How do you grip a patch of protein where greasy and charged side chains lie side by side? The target, a phage baseplate upper protein from the Bacillus subtilis group, presents strands on which aromatic and aliphatic residues mingle with lysine, arginine and glutamate. A binder must cover the former while leaving the charges access to water or a partner.

Target sequence: MIYNNASLAFEVTSRTKTNIKTAIQFSTQDIDTARLLFSLTKDGVPLPLSAVTGKLVMFTADGSRFIRSVEITDKVEGVAQYVLSAEEIRHSGDVQAELYLYYANKQALSIHKFSFTIDKALIDTDIVPLAEYYVDDCQ

Starting minibinder, 69 residues: SPLITRDEFRELMIEVIRRYSQRMERARRRRARAGSSEEAEEAYEAVIEQIDEEMDEAMEELLDRLEPQ

Predicted structure:
């Protein structure tokens, strides 16, 4: 699988909440290939992600809302990831995201806010006729 | 249930994640102290799965209560 990777780096602190406006741009055509890669550091070194619960909340421009689990891909180097689903990628516009990480070994939680965009591909500009039925994306 | 703001949602999400993750950690520590057996491992995995399901339900409830932006 060839991914469209976008990397973000977060320095974990007990006090500071980040809010990063990124230049990350995906396409509505990046079906199952739009990958967010999160690199976590503390005091400038990789933060081991043993016993970490990660949740990603996404608010899309059209008001849709998603909560998803984040995969830990490298515990030692502090890397986690999320690949946007087909359900999520079709919501073009600005996405406001919040990454929640709970570190059970330290009984600590960090919240990392960021944003990215999903650009509507030209082929998807004809979706307006389908708007006559709204599909709620929360179960 | 009354609608909640984005700030209230974030505070409640913190509480949900902390509470359920602490339950998972306690189960993990109990398992580490238990003897080595297939039955003990299967019981542990069932407890973790149940806690994860409860956490997912709690988070979905919060999302349903979040006011429109």
């Amino acid at each position: 699988m060839i991914y469209n990777n976008a990397s973000l780096a977060f320095e974990v602190t007990s006090r500071t909440k980040t809010n990063i406006k990124t230049a990350i741009q995906f396409s509505t055509q990046d079906i199952d290939t739009a990958r967010l890669l999160f690199s976590l550091t503390k005091d400038g070194v990789p933060l081991p992600l043993s016993a970490v619960t990660g949740k990603l909340v996404m608010f899309t421009a059209d008001g849709s809302r998603f909560i998803r689990s984040v995969e830990i891909t490298d515990k030692v180097e502090g890397v986690a990831q999320y690949v946007l689903s087909a359900e999520e990628i079709r919501h073009s516009g600005d996405v406001q995201a919040e990454l929640y990480l709970y570190y059970a070994n330290k009984q600590a939680l960090s919240i990392h806010k960021f944003s990215f965009t999903i650009d509507k591909a030209l082929i998807d500009t004809d979706i307006v006729p389908l708007a006559e039925y709204y599909v709620d994306d929360c179960q | 249930s009354p609608l909640i703001t984005r700030d209230e949602f974030r505070e409640l999400m913190i509480e949900v994640i902390r509470r359920y993750s602490q339950r998972m950690e306690r189960a993990r520590r109990r398992r580490a102290r238990a003897g080595s057996s297939e039955e003990a491992e299967e019981a542990y995995e069932a407890v973790i799965e149940q806690i994860d399901e409860e956490m997912d339900e709690a988070m979905e409830e919060l999302l349903d209560r979040l006011e429109p932006q």

In the binder's first helix, M13, I14 and I17 cover the area around target Y100 and L109, while R10 pairs with target E98. In the second, M59 and L63 rest on target I67, and D56 pairs with target K55. Below, residues belong to the binder unless marked as the target's. All structures and outcomes are computed predictions, untested by experiment.

## Candidate 1

Q: Relative to the starting design, would S21T with M59K be expected to raise or lower binding?

A: Lower it sharply, most likely. Originally, S21 hydrogen-bonds to target T53 and M59 lies against target K55 and I67. The candidate cannot be placed reliably, so repulsion between the new lysine and target K55 is only a possible cause. The start remains the working design.

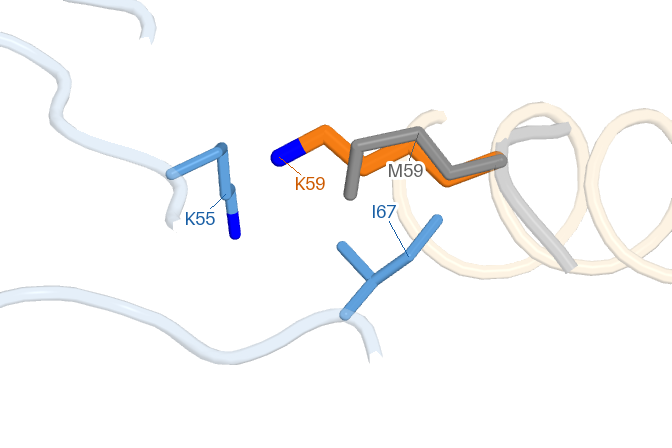
M59K laid onto the earlier pose near target K55 and I67, with the old side chain gray, the new one orange and target residues blue. Each close-up shows one of several predicted models, with close polar atoms joined by dashes; only those that persist from model to model count as bonds in the text.

## Candidate 2

Q: What impact do S21N and L63Y have on binding strength?

A: Predicted strength falls greatly. N21 keeps the serine's contacts, but Y63 leaves target I67 and hydrogen-bonds to target E98 and Y100. The binder shifts and R10 loses its salt bridge, suggesting that the ring fits only at its neighbours' expense.

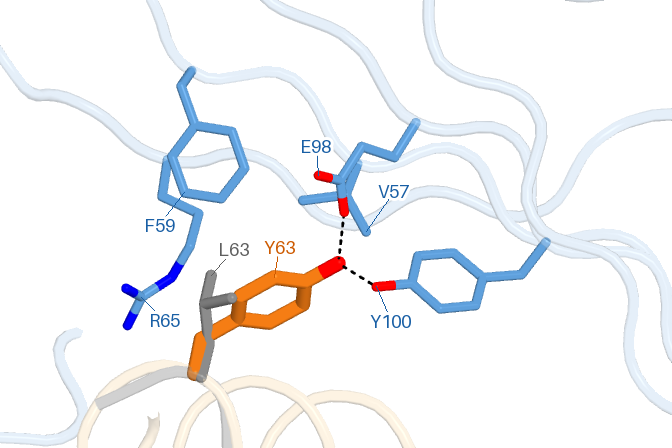
L63Y among target V57, F59, R65, E98 and Y100, with the old binder laid onto the new pose.

## Candidate 3

Q: Would M13F and D64A make this binder worse or better?

A: Better, by prediction, and both enter the working design. F13 keeps methionine's contacts with target I67 and Y100 and adds target K55 and V57. A broad ring plausibly covers this patch more fully. Position 64 has no steady contact either way, though its contribution cannot be separated.

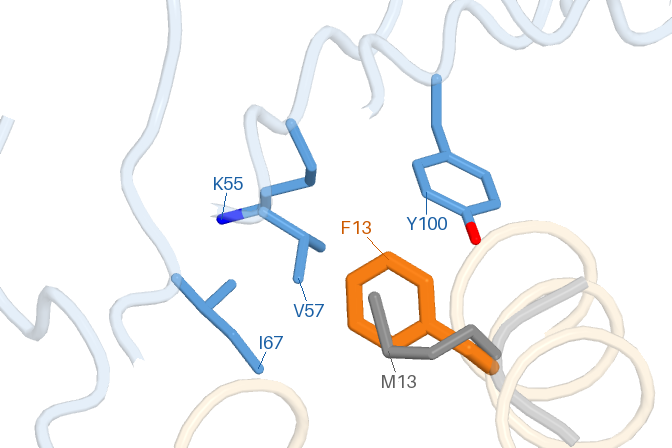
M13F beside target K55, V57, I67 and Y100.

## Candidate 4

Q: Would R10W, R18F, Q22L and L66D be expected to raise or lower binding?

A: Lower it greatly, most likely, and no dependable pose emerges. Tryptophan cannot replace R10's salt bridge to target E98, nor leucine Q22's hydrogen bond to target Y102, which R18 also touches. Aspartate seems ill suited to L66's place on target F59. Any of these could matter.

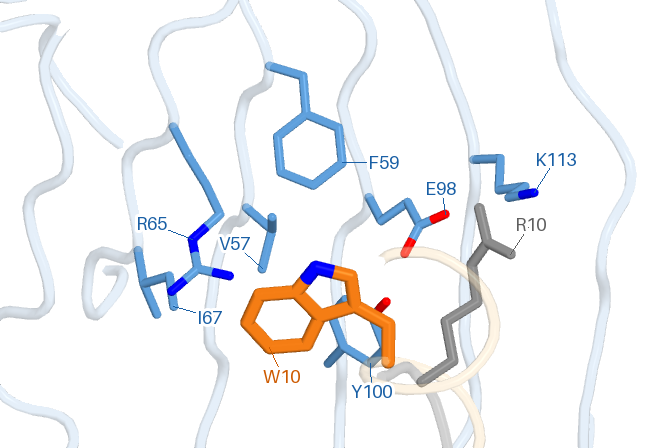
R10W with target residues including E98, Y100 and K113.

## Candidate 5

Q: How do I17M and I48M affect binding strength?

A: Predicted strength is essentially unaffected, so neither is kept. Position 17 stays on target Y100 and trades target Y102 for T53, K55 and L109, apparently an even exchange. Position 48, in the second helix, makes no lasting contact.

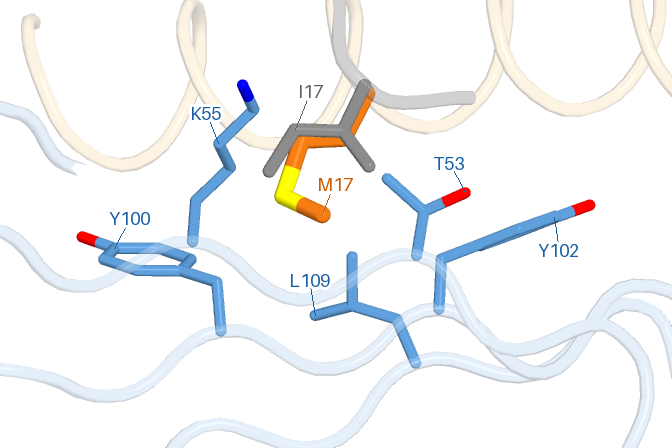
I17M amid target T53, K55, Y100, Y102 and L109.

## Candidate 6

Q: Would F9L, S21G, I48M and E53D make binding worse or better?

A: Better, as modelled, and all four carry forward. Glycine gives up the hydrogen bond to target T53, position 9 still only grazes the target, and positions 48 and 53 lack steady contacts. Elsewhere, R10 gains target Y100 and I111, while F13 loses target K55 and I67. The first helix may settle differently, but the contacts do not clearly explain the gain.

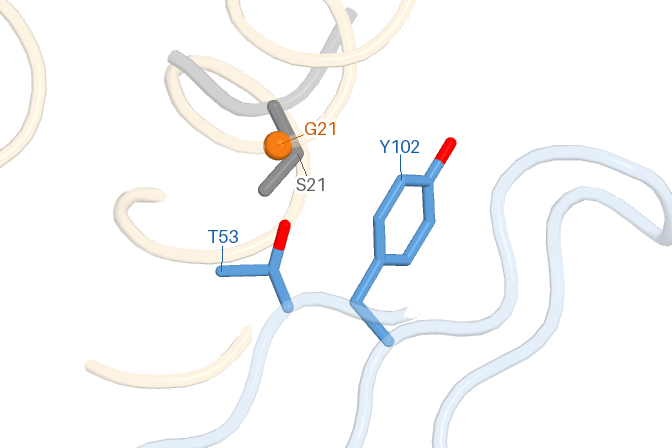
S21G next to target T53 and Y102.

## Candidate 7

Q: Relative to the working design, should R6M and E25D raise or lower binding?

A: Raise it, most likely, and both are adopted. Position 6 still meets target F59, and position 25 target A104. Methionine may suit the phenyl ring better than charged arginine does, but the unchanged partners leave the cause open.

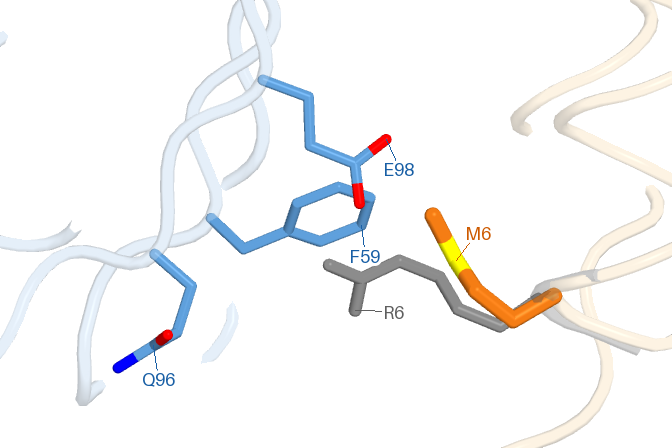
R6M near target F59, Q96 and E98.

## Candidate 8

Q: What do R10K, M24N, D25F and L63W do to binding strength?

A: Computed strength drops steeply. K10 retains the salt bridge, N24 nearly loses target T53, and both new rings touch additional target residues. Yet M6 and L66 come off target F59, and E60 off target I67. The bulky tryptophan may be displacing its neighbours.

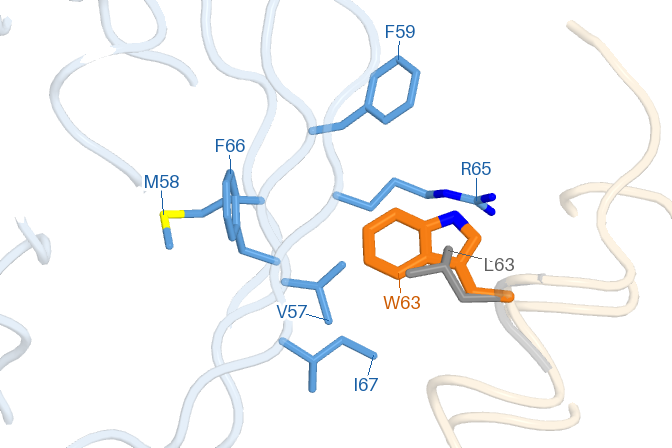
L63W with target residues including V57, F59, R65 and I67.

## Candidate 9

Q: Hypothetically, would M24S and L63W make this binder worse or better?

A: Much worse, by prediction. S24 lets go of target T53. W63 reaches target V57 but loses target F59 and the backbone hydrogen bond to target R65. Again, shortening position 24 and enlarging position 63 come together, so either could be responsible.

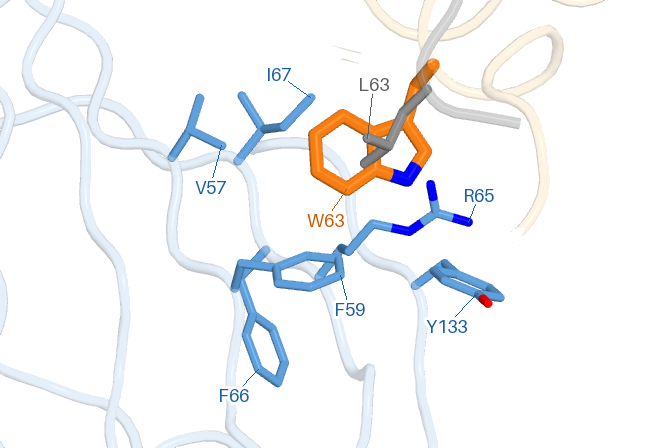
L63W near target V57, F59, R65, F66, I67 and Y133.

## Candidate 10

Q: Would E60G and L66F be expected to raise or lower binding?

A: Lower it, most likely. F66, in the loop, stays on target F59 and adds a backbone hydrogen bond to target R65, but G60 scarcely reaches target I67, where glutamate rested. Glycine may also loosen the second helix.

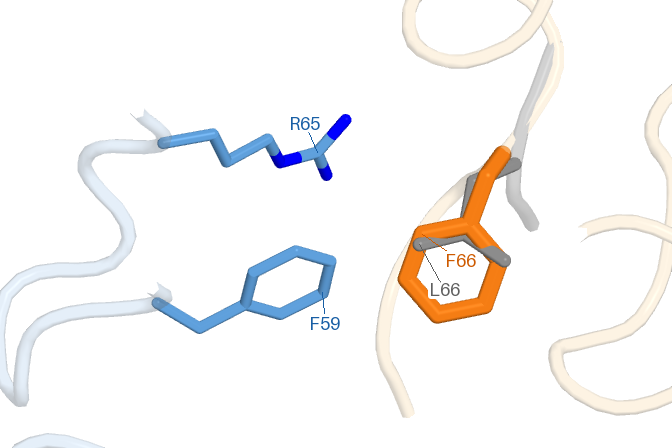
L66F beside target F59 and R65.

## Candidate 11

Q: What is the impact of Q22H and M59Y on binding strength?

A: Predicted strength decreases greatly, with no trustworthy pose. In the working design, Q22 leans on target Y102 and M59 on target K55 and I67. Perhaps position 59 needs a chain both flexible and uncharged, which neither tyrosine nor lysine offers.

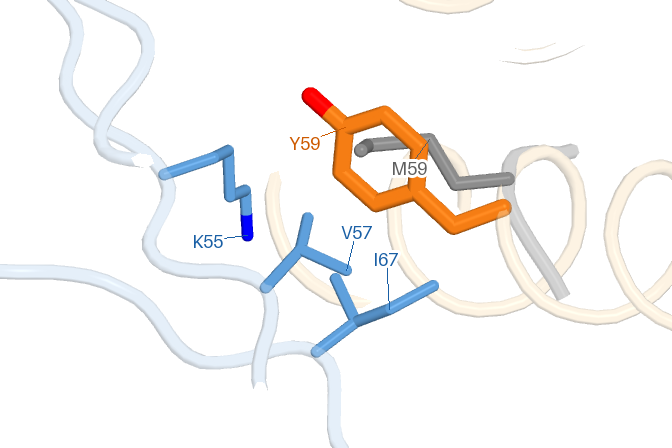
M59Y laid onto the earlier pose by target K55, V57 and I67.

## Candidate 12

Q: Would F13Q, G21L, E60R and L66Y leave the binder worse or better?

A: Far worse, as modelled, and its placement is uncertain. Glutamine removes the ring covering target V57 and Y100, and leucine may crowd target T53 and Y102 where glycine just brushes them. The contacts of E60 with target I67 and L66 with target F59 could suffer too.

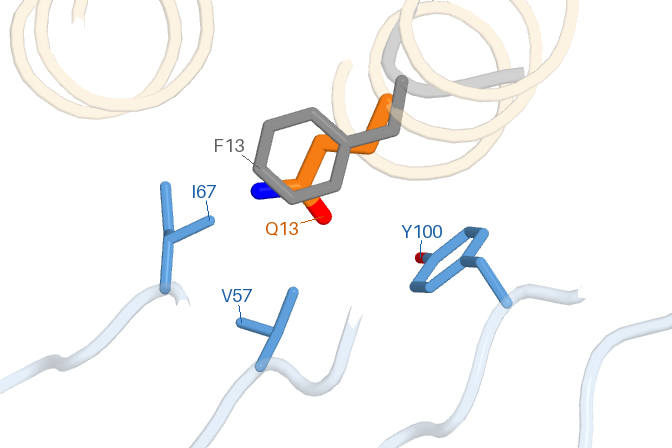
F13Q laid onto the earlier pose by target V57, I67 and Y100.

## Candidate 13

Q: Should R10K and L63Y raise or lower binding?

A: Lower it substantially, most likely. Lysine preserves the pairing with target E98. Y63 loses target I67 and the backbone hydrogen bond to target R65, and L66 slips off target F59. This again suggests that rings fit position 63 poorly, although lysine may share the blame.

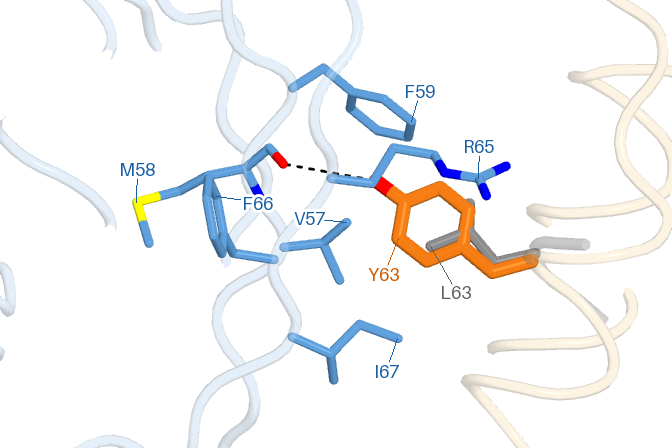
L63Y with target residues including F59, R65 and I67.

## Candidate 14

Q: How do M6N and E60Q change binding strength?

A: Computed strength decreases. Q60 touches target I67 as glutamate does, whereas the short, polar N6 hardly reaches target F59. Lost nonpolar contact is a reasonable explanation, though removing the charge at position 60 may also count.

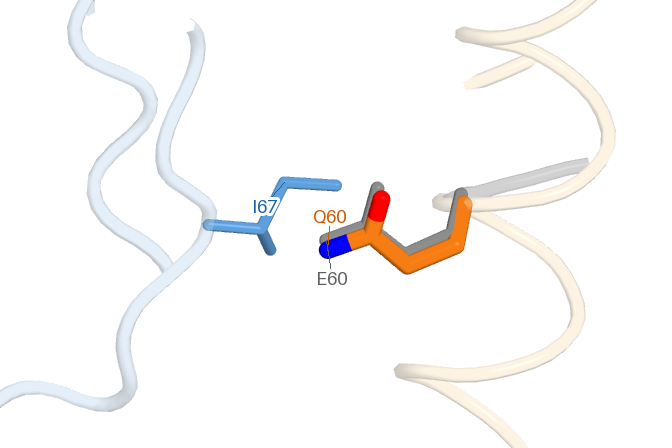
E60Q beside target I67.

## Candidate 15

Q: Would I14F, R18F, R28N and L66D make binding worse or better?

A: Much worse, by prediction, with no reliable pose to inspect. Beforehand, I14 sits on target L109 and I111, R18 on target Y102, R28 on target A51 and L66 on target F59. The rings may fit badly, or the shorter polar chains may leave gaps.

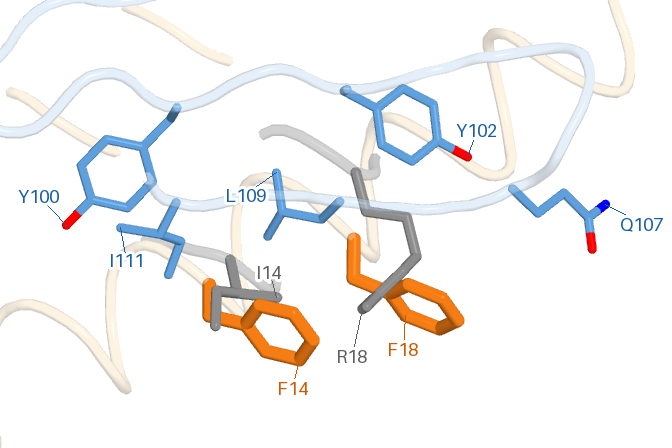
I14F and R18F near target Y100, Y102, Q107, L109 and I111.

## Candidate 16

Q: Would R28Y and L66D be expected to raise or lower binding?

A: Lower it sharply, most likely. Y28 keeps target A51 and adds target N105, while D66 exchanges target F59 for a salt bridge with target R65. The binder moves, taking I17 off target K55, and R18 and Q22 off target Y102. The new charge pair apparently cannot repay those losses.

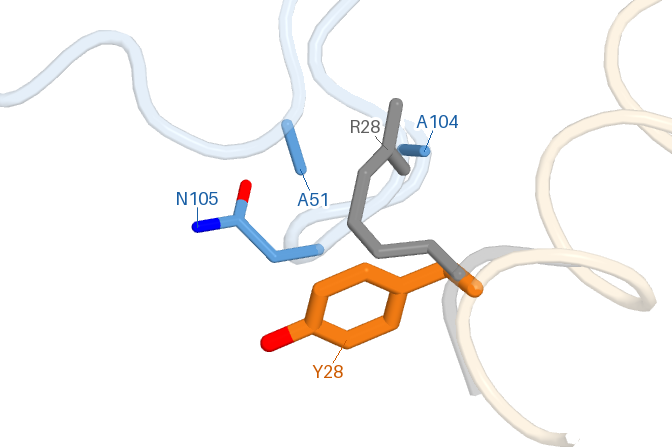
R28Y near target A51, A104 and N105, with the old binder laid onto the new pose.

## What the target wants

The best design is candidate 7, predicted to bind far better than the start. It carries R6M, F9L, M13F, S21G, E25D, I48M, E53D and D64A.

Final sequence: SPLITMDELRELFIEVIRRYGQRMDRARRRRARAGSSEEAEEAYEAVMEQIDDEMDEAMEELLARLEPQ

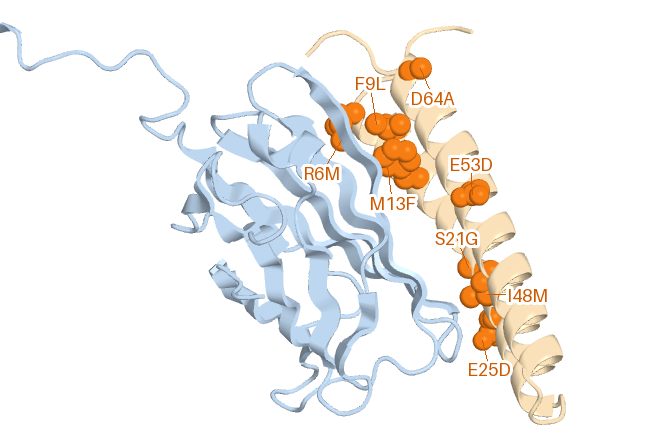
The final complex, with the target pale blue, the binder pale orange and side chains that differ from the start as orange spheres.

The predictions favor a nonpolar face whose side chains are sized to their places. On the first helix, that means methionine at 6 against target F59, an aromatic ring at 13 over target V57 and Y100, aliphatic chains at 14 and 17 by target L109, tiny glycine at 21, and methionine at 24 on target T53. Further along, they favor methionine at 59 on target I67 and leucines at 63 and 66 on target F59. Complementary charges border this face: R10 pairs with target E98, and D52 and D56 with target K55.

They disfavor designs with rings at 63, aspartate or rings at 66, lysine or tyrosine at 59, larger residues at 21, short polar ones at 6 or 24, or replacements for R10 or E60. Because every candidate combines substitutions, these preferences are inferences. Above all, the predictions favor preserving the existing fit over adding a hydrogen bond or salt bridge that disturbs it.